Single-residue variants of a minibinder against endoribonuclease YbeY

The target was endoribonuclease YbeY from the Parcubacteria group, or possibly one domain of it. The site, occupied by a 77-residue minibinder, spanned several β-strands and the helices beside them.

Target sequence: MDAAAKRLRISYKKIKDEVLGKEYDLSLAFLSASEMRDVTIRTKNKDKVSNVLSFPLSKTSGEILICRKAAAPFSVGYLFIHGLFHLKGFKHGVRMETQERRILKQFKLRMHEQNSHRN

Starting binder sequence: MNFKNYYPIVLNIAEDPQVMKVLLELKIYSFQKAKKLTKEQVKIQERILEKIGEIVEDDPELKKLLEKVKKEFEKVK

In silico complex, binder last:
Amino acid sequence: MDAAAKRLRISYKKIKDEVLGKEYDLSLAFLSASEMRDVTIRTKNKDKVSNVLSFPLSKTSGEILICRKAAAPFSVGYLFIHGLFHLKGFKHGVRMETQERRILKQFKLRMHEQNSHRN
Amino acid sequence: MNFKNYYPIVLNIAEDPQVMKVLLELKIYSFQKAKKLTKEQVKIQERILEKIGEIVEDDPELKKLLEKVKKEFEKVK
Repeated sequence: MDAAAKRLRISYKKIKDEVLGKEYDLSLAFLSASEMRDVTIRTKNKDKVSNVLSFPLSKTSGEILICRKAAAPFSVGYLFIHGLFHLKGFKHGVRMETQERRILKQFKLRMHEQNSHRN
Repeated sequence: MNFKNYYPIVLNIAEDPQVMKVLLELKIYSFQKAKKLTKEQVKIQERILEKIGEIVEDDPELKKLLEKVKKEFEKVK
């Protein structure tokens, strides 16, 4: 049960196929905080270090860059899903949030990291 | 809580050549540090690099940078 649950938590390919389709070519990379900050500085119009960036290259290809160190309070799985819906052309709003929740539920992922209780 | 304050997502496309330049430089760095790619990753990157070639076709500086990306990709292919 533990091993099967771990395998189902982060299956980036299956989630990508569900949201964008099997024919979509997605490049996923994880950046350090310094790398993500460098991206922000070099574009000169960035005002903040981002936790996820999406680069649509064509209707059928794109890139997602995630900075794990900038993710909190969000899970990496949520940031990935968020990036996928941006590549799909969604804007922030209720429709996007509804779809994100559907995918989170389908793949048994949480929006936020779960912290142990201290009380 | 207002979700707009939690999602500083920056969507960048080839409309800004500086963004493409940064992406290509990140790919050079990534391929220089990578171990051998999986067959699936190779196919995906080949198609992505082809699309980037179409996007930067009329930009000599970006074309030169793309050629360097391809050179590093061949080393990890």

On the target, the strands presented nonpolar L31, F55, L57 and L65 alongside polar D25, S27, S54 and E63, and the helices added K13, E35, V39, R42 and K44. The binder met this surface with an N-terminal loop and two helices. Each trial made one swap in the best design so far, called the parent. All structures and outcomes described here are computed predictions, not experimental measurements.

Trial 1, I9->D in the binder's loop, gave a predicted gain. Isoleucine had only grazed target N51 and V52. Aspartate lay against target K44 and formed a salt bridge with it, while its backbone hydrogen-bonded to that of target S54. Binder I13 also gained contact with target F55. Trading a little-used nonpolar group for a complementary charge probably helped seat the loop along the strand. The swap was carried forward.

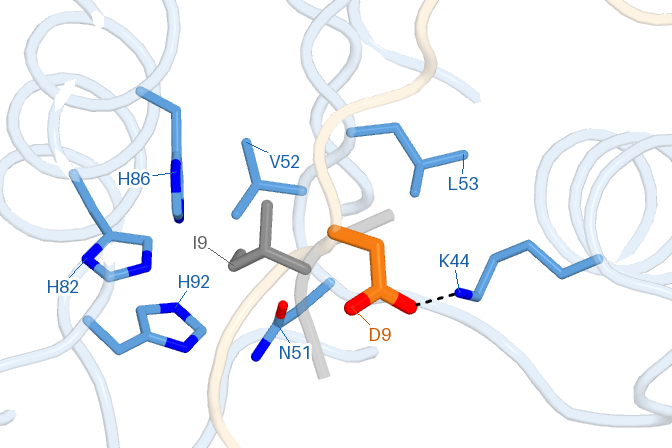
Binder I9->D, with the old side chain in gray, the new one in orange, and target residues including K44, N51 and V52 in blue. Each close-up shows one of several predicted models, with close polar atoms joined by dashes; the text goes by what most predictions agree on, which may be fewer bonds.

In trial 2, the loop swap Y6->S left predicted affinity about the same. Tyrosine had rested on target F74, whereas serine had no lasting partner, suggesting that the aromatic contact was dispensable. Binder K51 also reached target S58. The parent was kept.

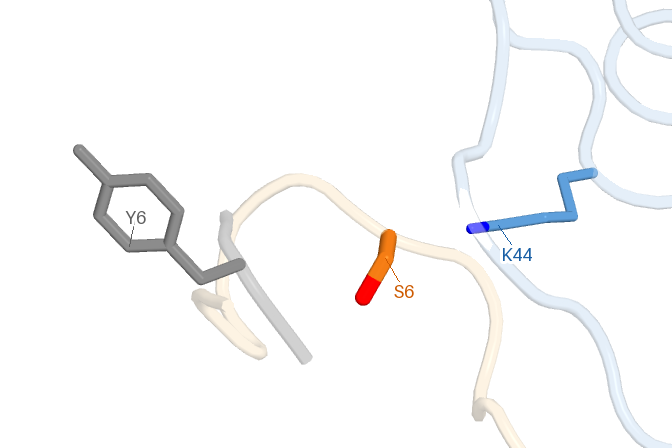
Y6->S with target K44, the old binder overlaid on the new pose.

Trial 3 placed E40->F in helix 2 and was computed to be neutral, so it was not adopted. Both side chains lay against target K13, which appeared to accept an aromatic neighbor as readily as an acidic one.

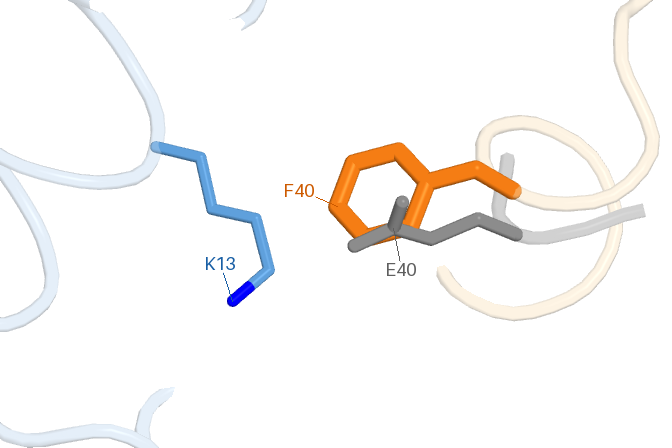
E40->F beside target K13.

In trial 4, I48->H in helix 2 caused a large predicted loss and was rejected. Isoleucine had sat against target D25 and S27. Histidine kept these neighbors, reached target L57, G62 and E63, and hydrogen-bonded to E63 and the D25 backbone. Meanwhile, binder E40 lost contact with target K13, and binder I44 moved from target D25 to S27. The new bonds may not have repaid the cost of burying a polar ring and disturbing the helix's fit.

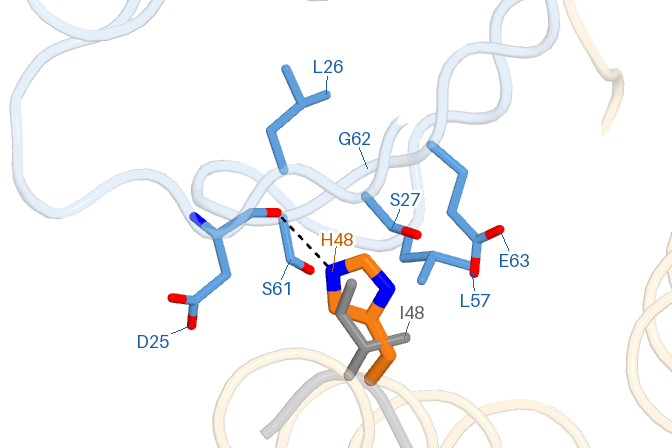
I48->H among target D25, S27, L57, G62 and E63.

Trial 5, I44->Y one turn earlier in the same helix, was computed to be strongly unfavorable. The isoleucine's contact with target D25 disappeared, and tyrosine only brushed target K13 and L26. Its long, rigid side chain probably could not use the space that isoleucine had filled. A new contact between binder L26 and target V39 did not compensate, and the parent stood.

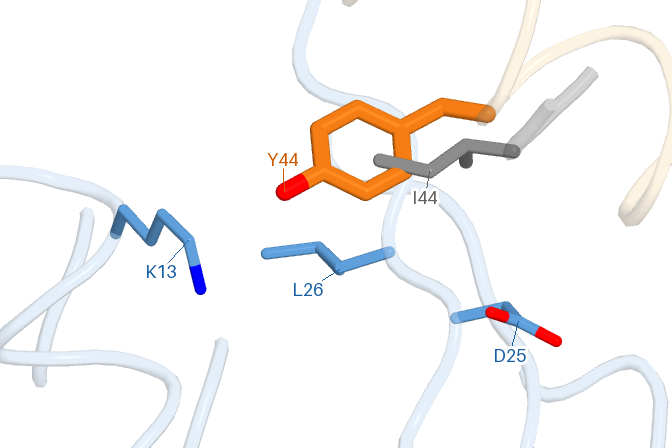
I44->Y with target K13, D25 and L26.

The loop swap P8->S, in trial 6, was predicted to be harmless but was not retained. Proline had leaned on target H82, and serine hydrogen-bonded to target H82 and H92. Elsewhere, binder L26 exchanged target L65 for V39. The new hydrogen bonds may have been worth little more than the bonds to water they replaced.

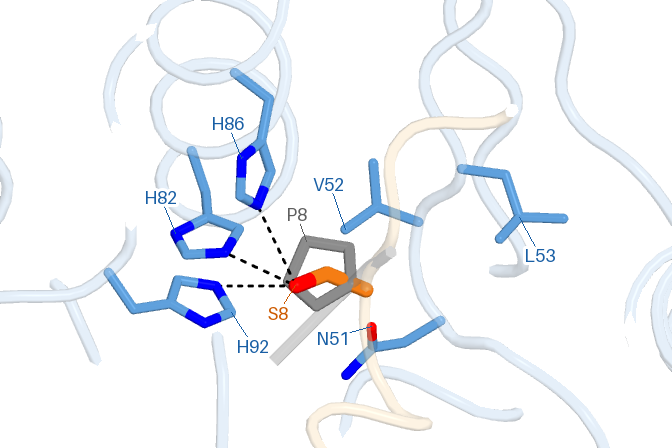
P8->S near target H82, H86 and H92.

With L26->P in helix 1, trial 7, predicted affinity decreased and the swap was dropped. Proline still touched target L31 and L65, as leucine had, although binder V19 lost target T43 and binder V22 gained target F55. Proline lacks the amide hydrogen needed for helical hydrogen bonding, so distortion of helix 1 was a plausible cause.

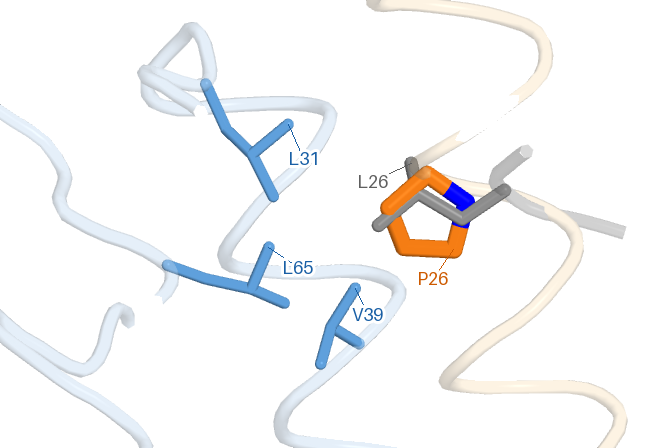
Binder L26->P with target L31, V39 and L65.

Trial 8, Y7->M in the loop, made no clear predicted difference. Tyrosine had contacted target H82 and H92, and methionine kept only H92. Neither the ring nor its contact with H82 seemed essential, and the parent was unchanged.

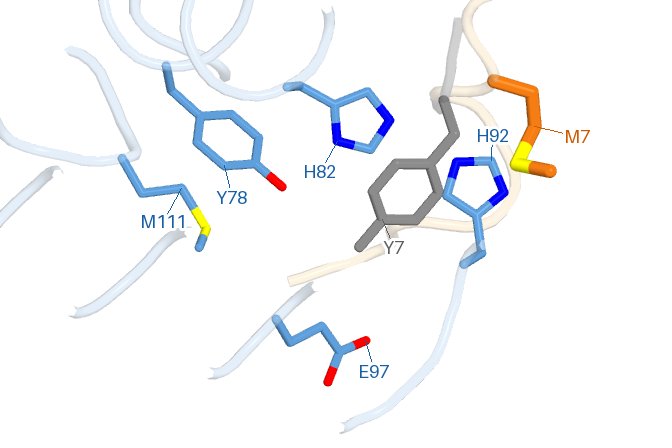
Y7->M with target Y78, H82 and H92.

In trial 9, S30->L in helix 1 made the design more likely to bind, by the model. Serine had made no stable contact, whereas leucine settled against target L31, probably extending the nonpolar patch formed by binder L26 a turn away. Binder L26 also gained target V39, and binder K51 gained target S58. Both secondary contacts had appeared in neutral variants, which pointed to the new leucine as the likelier source of the gain. This design became the parent.

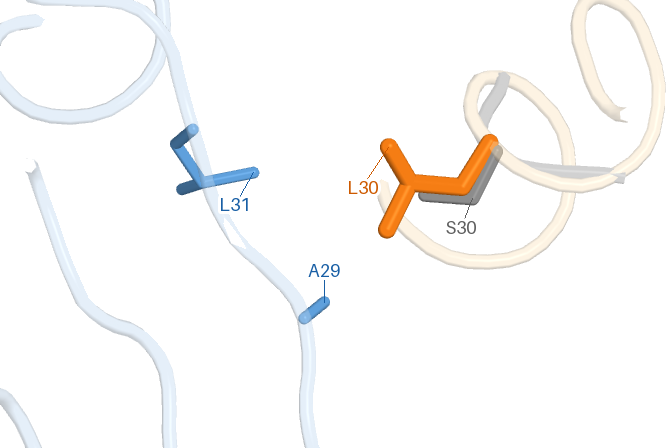
S30->L beside target A29 and L31.

Trial 10, I48->R in helix 2, was predicted to be very harmful. Arginine gave up the isoleucine's contact with target D25, kept S27, and formed a salt bridge with target E63 and a hydrogen bond to the backbone of target G62. However, binder V22 and L23 lost their contacts with target V39 and E63, respectively, and binder Q45 lost its hydrogen bond to target S27. As with histidine, a larger polar residue seemed to find partners at the expense of the surrounding interface. The swap was discarded.

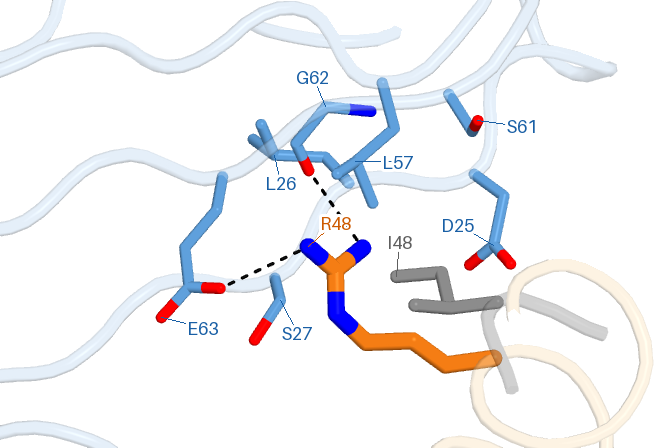
I48->R among target D25, S27, G62 and E63.

Predicted affinity was essentially unchanged by L11->R in the loop, trial 11, and the parent was kept. Leucine had nestled against target T43, K44 and F55, with a backbone hydrogen bond to target S54. Arginine merely skimmed target P56. Binder I13 gained a backbone hydrogen bond to that proline, so a rearranged loop may have compensated, but the contacts did not fully explain the tolerance.

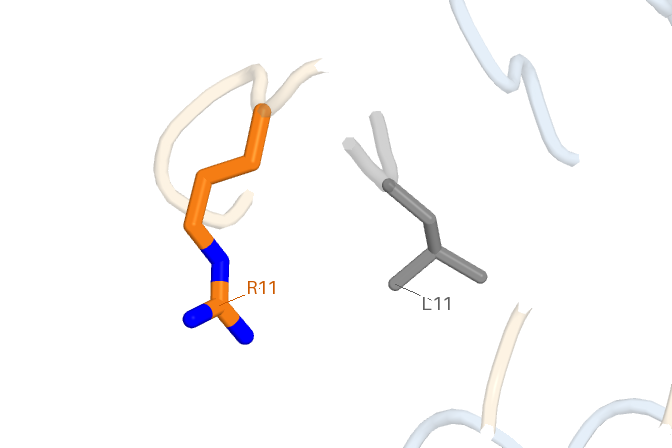
L11->R, with the old binder overlaid on the new pose and no target residue near enough to draw.

Trial 12 introduced I13->P in the loop, which was computed to be favorable and was carried forward. Both residues lay against target F55 and L57, so the contacts did not account for the gain. Proline restricts backbone rotation and may have held the loop nearer its bound shape, lowering the cost of ordering it.

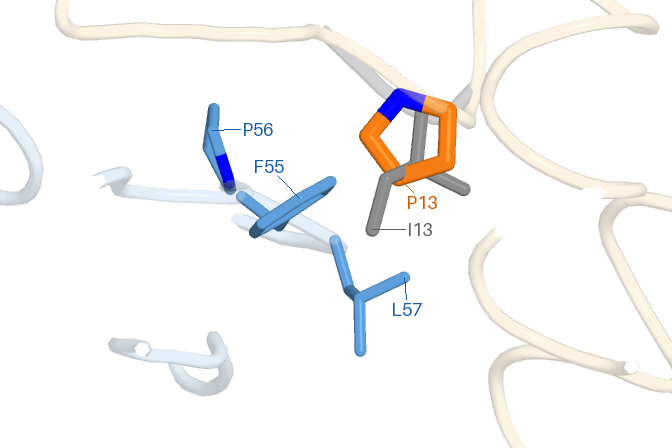
I13->P with target F55, P56 and L57.

In trial 13, the loop swap Y6->E brought neither a predicted gain nor a loss. In this parent the tyrosine had no persistent contact with the target, and glutamate found none either. The swap was not kept.

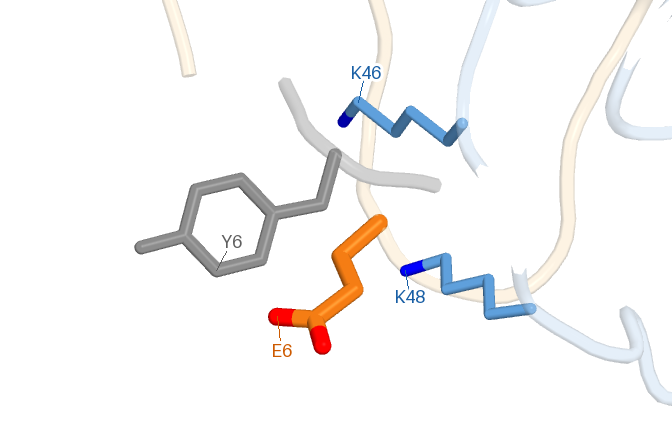
Y6->E with target K46 and K48.

Trial 14, I44->L in helix 2, was predicted to be harmless, and the parent stayed. Leucine preserved the contact with target D25 and added target L26, while binder E40 and I48 lost contact with target K13 and D25, respectively. Set beside the tyrosine result, this suggested that position 44 suited a medium-sized aliphatic side chain, whatever its branching.

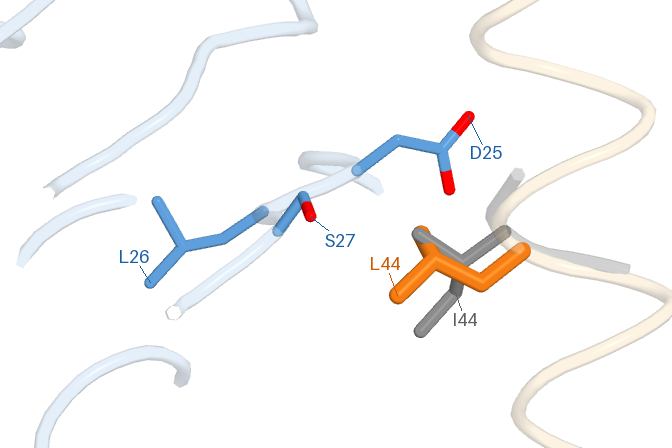
I44->L against target D25, L26 and S27.

For R47->A in helix 2, trial 15, the computed effect was neutral. Alanine still touched target D25 but could not form the arginine's salt bridge with it. Binder I44 and I48 shifted from target D25 to S27 and L57, respectively. The charge pair apparently contributed little, or the repacking offset its removal. Arginine was retained.

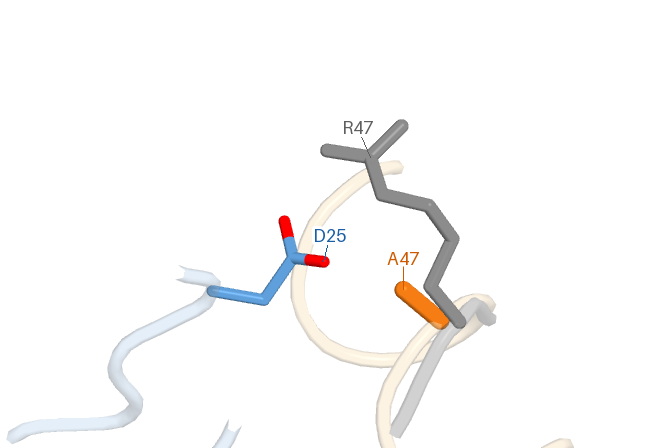
R47->A beside target D25.

Trial 16, K33->Q in helix 1, left the design about as likely to bind, by the model, and was not adopted. A salt bridge with target E35 gave way to a glancing contact. Charge pairs exposed to water often yield little net energy, which may have been the case here.

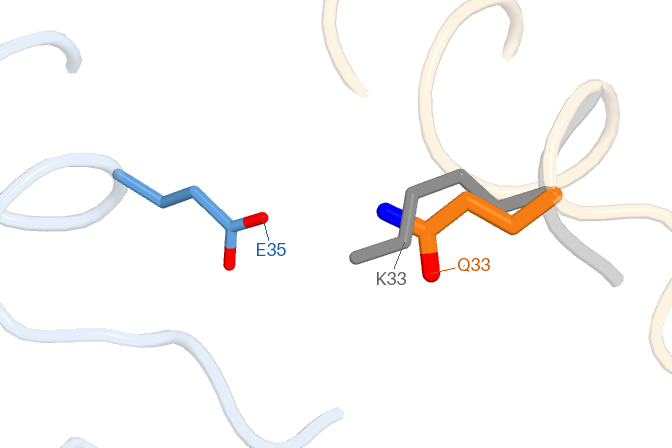
K33->Q beside target E35.

In trial 17, A14->K in the loop had no appreciable predicted effect. Alanine had scarcely reached target L57, and lysine lay against it. Any benefit may have been cancelled by the cost of restraining a flexible side chain, and the parent was kept.

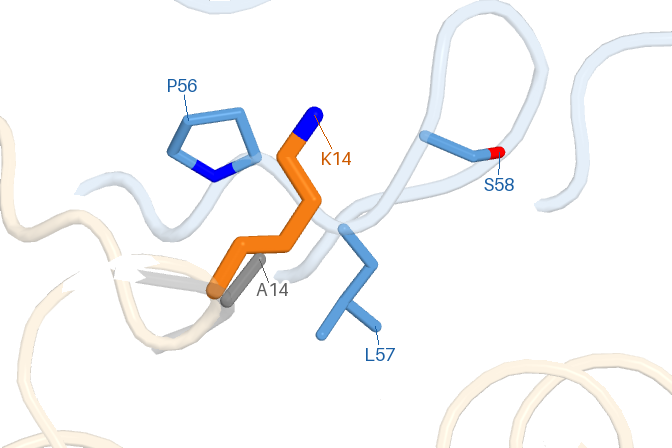
A14->K with target P56, L57 and S58.

Trial 18, N12->V in the loop, was computed to be neutral and was set aside. Both residues made only marginal contact with target P56, consistent with a side chain that played little part in the interface.

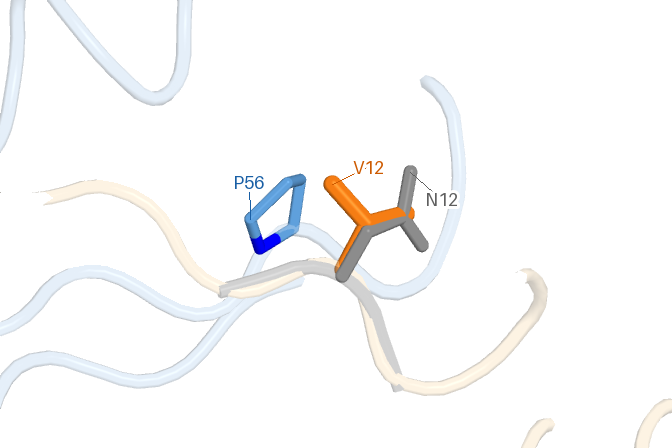
N12->V near target P56.

In trial 19, I48->W in helix 2 produced a predicted loss, though a smaller one than histidine or arginine had. Tryptophan left the isoleucine's partners, target D25 and S27, to rest on target L57 and hydrogen-bond to E63. Binder L23 lost its contact with target E63, and binder K27 gained a hydrogen bond to target S27. The ring was probably too bulky for the original space, with its nonpolar surface perhaps limiting the damage. Isoleucine stayed.

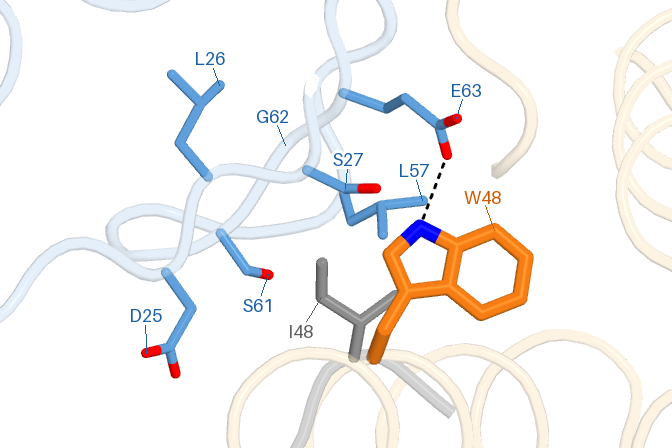
I48->W among target D25, S27, L57 and E63.

The best design overall was that of trial 12, which combined I9->D, S30->L and I13->P. It showed a large predicted gain over the start, and its interface was modelled with confidence.

Final binder sequence: MNFKNYYPDVLNPAEDPQVMKVLLELKIYLFQKAKKLTKEQVKIQERILEKIGEIVEDDPELKKLLEKVKKEFEKVK

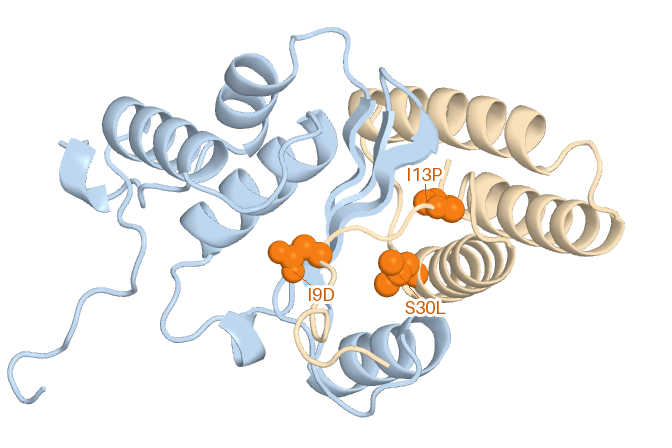
The final complex, with the target in pale blue, the binder in pale orange, and side chains that differ from the start as orange spheres.

Taken together, the predictions favored a binder loop that paired with the backbone of target S54, as D9 and L11 did, and placed proline at position 13 against target F55 and L57. Aspartate was preferred to isoleucine at position 9, although its salt bridge with target K44 did not persist in the final model. On helix 1, they favored leucines at positions 26 and 30, covering the nonpolar patch of target L31, V39 and L65. On helix 2, they favored medium-sized aliphatic residues over target D25 and S27, despite the polarity of that surface: isoleucine or leucine at position 44, and isoleucine at 48.

Binder positions 6, 7, 8, 11, 12, 14 and 40 tolerated the swaps tried, and the salt bridges from K33 and R47 were individually dispensable. The predictions disfavored proline at helical position 26, tyrosine at 44, and larger polar or aromatic residues at 48, where every replacement gained a polar bond to target E63 and still lowered predicted affinity.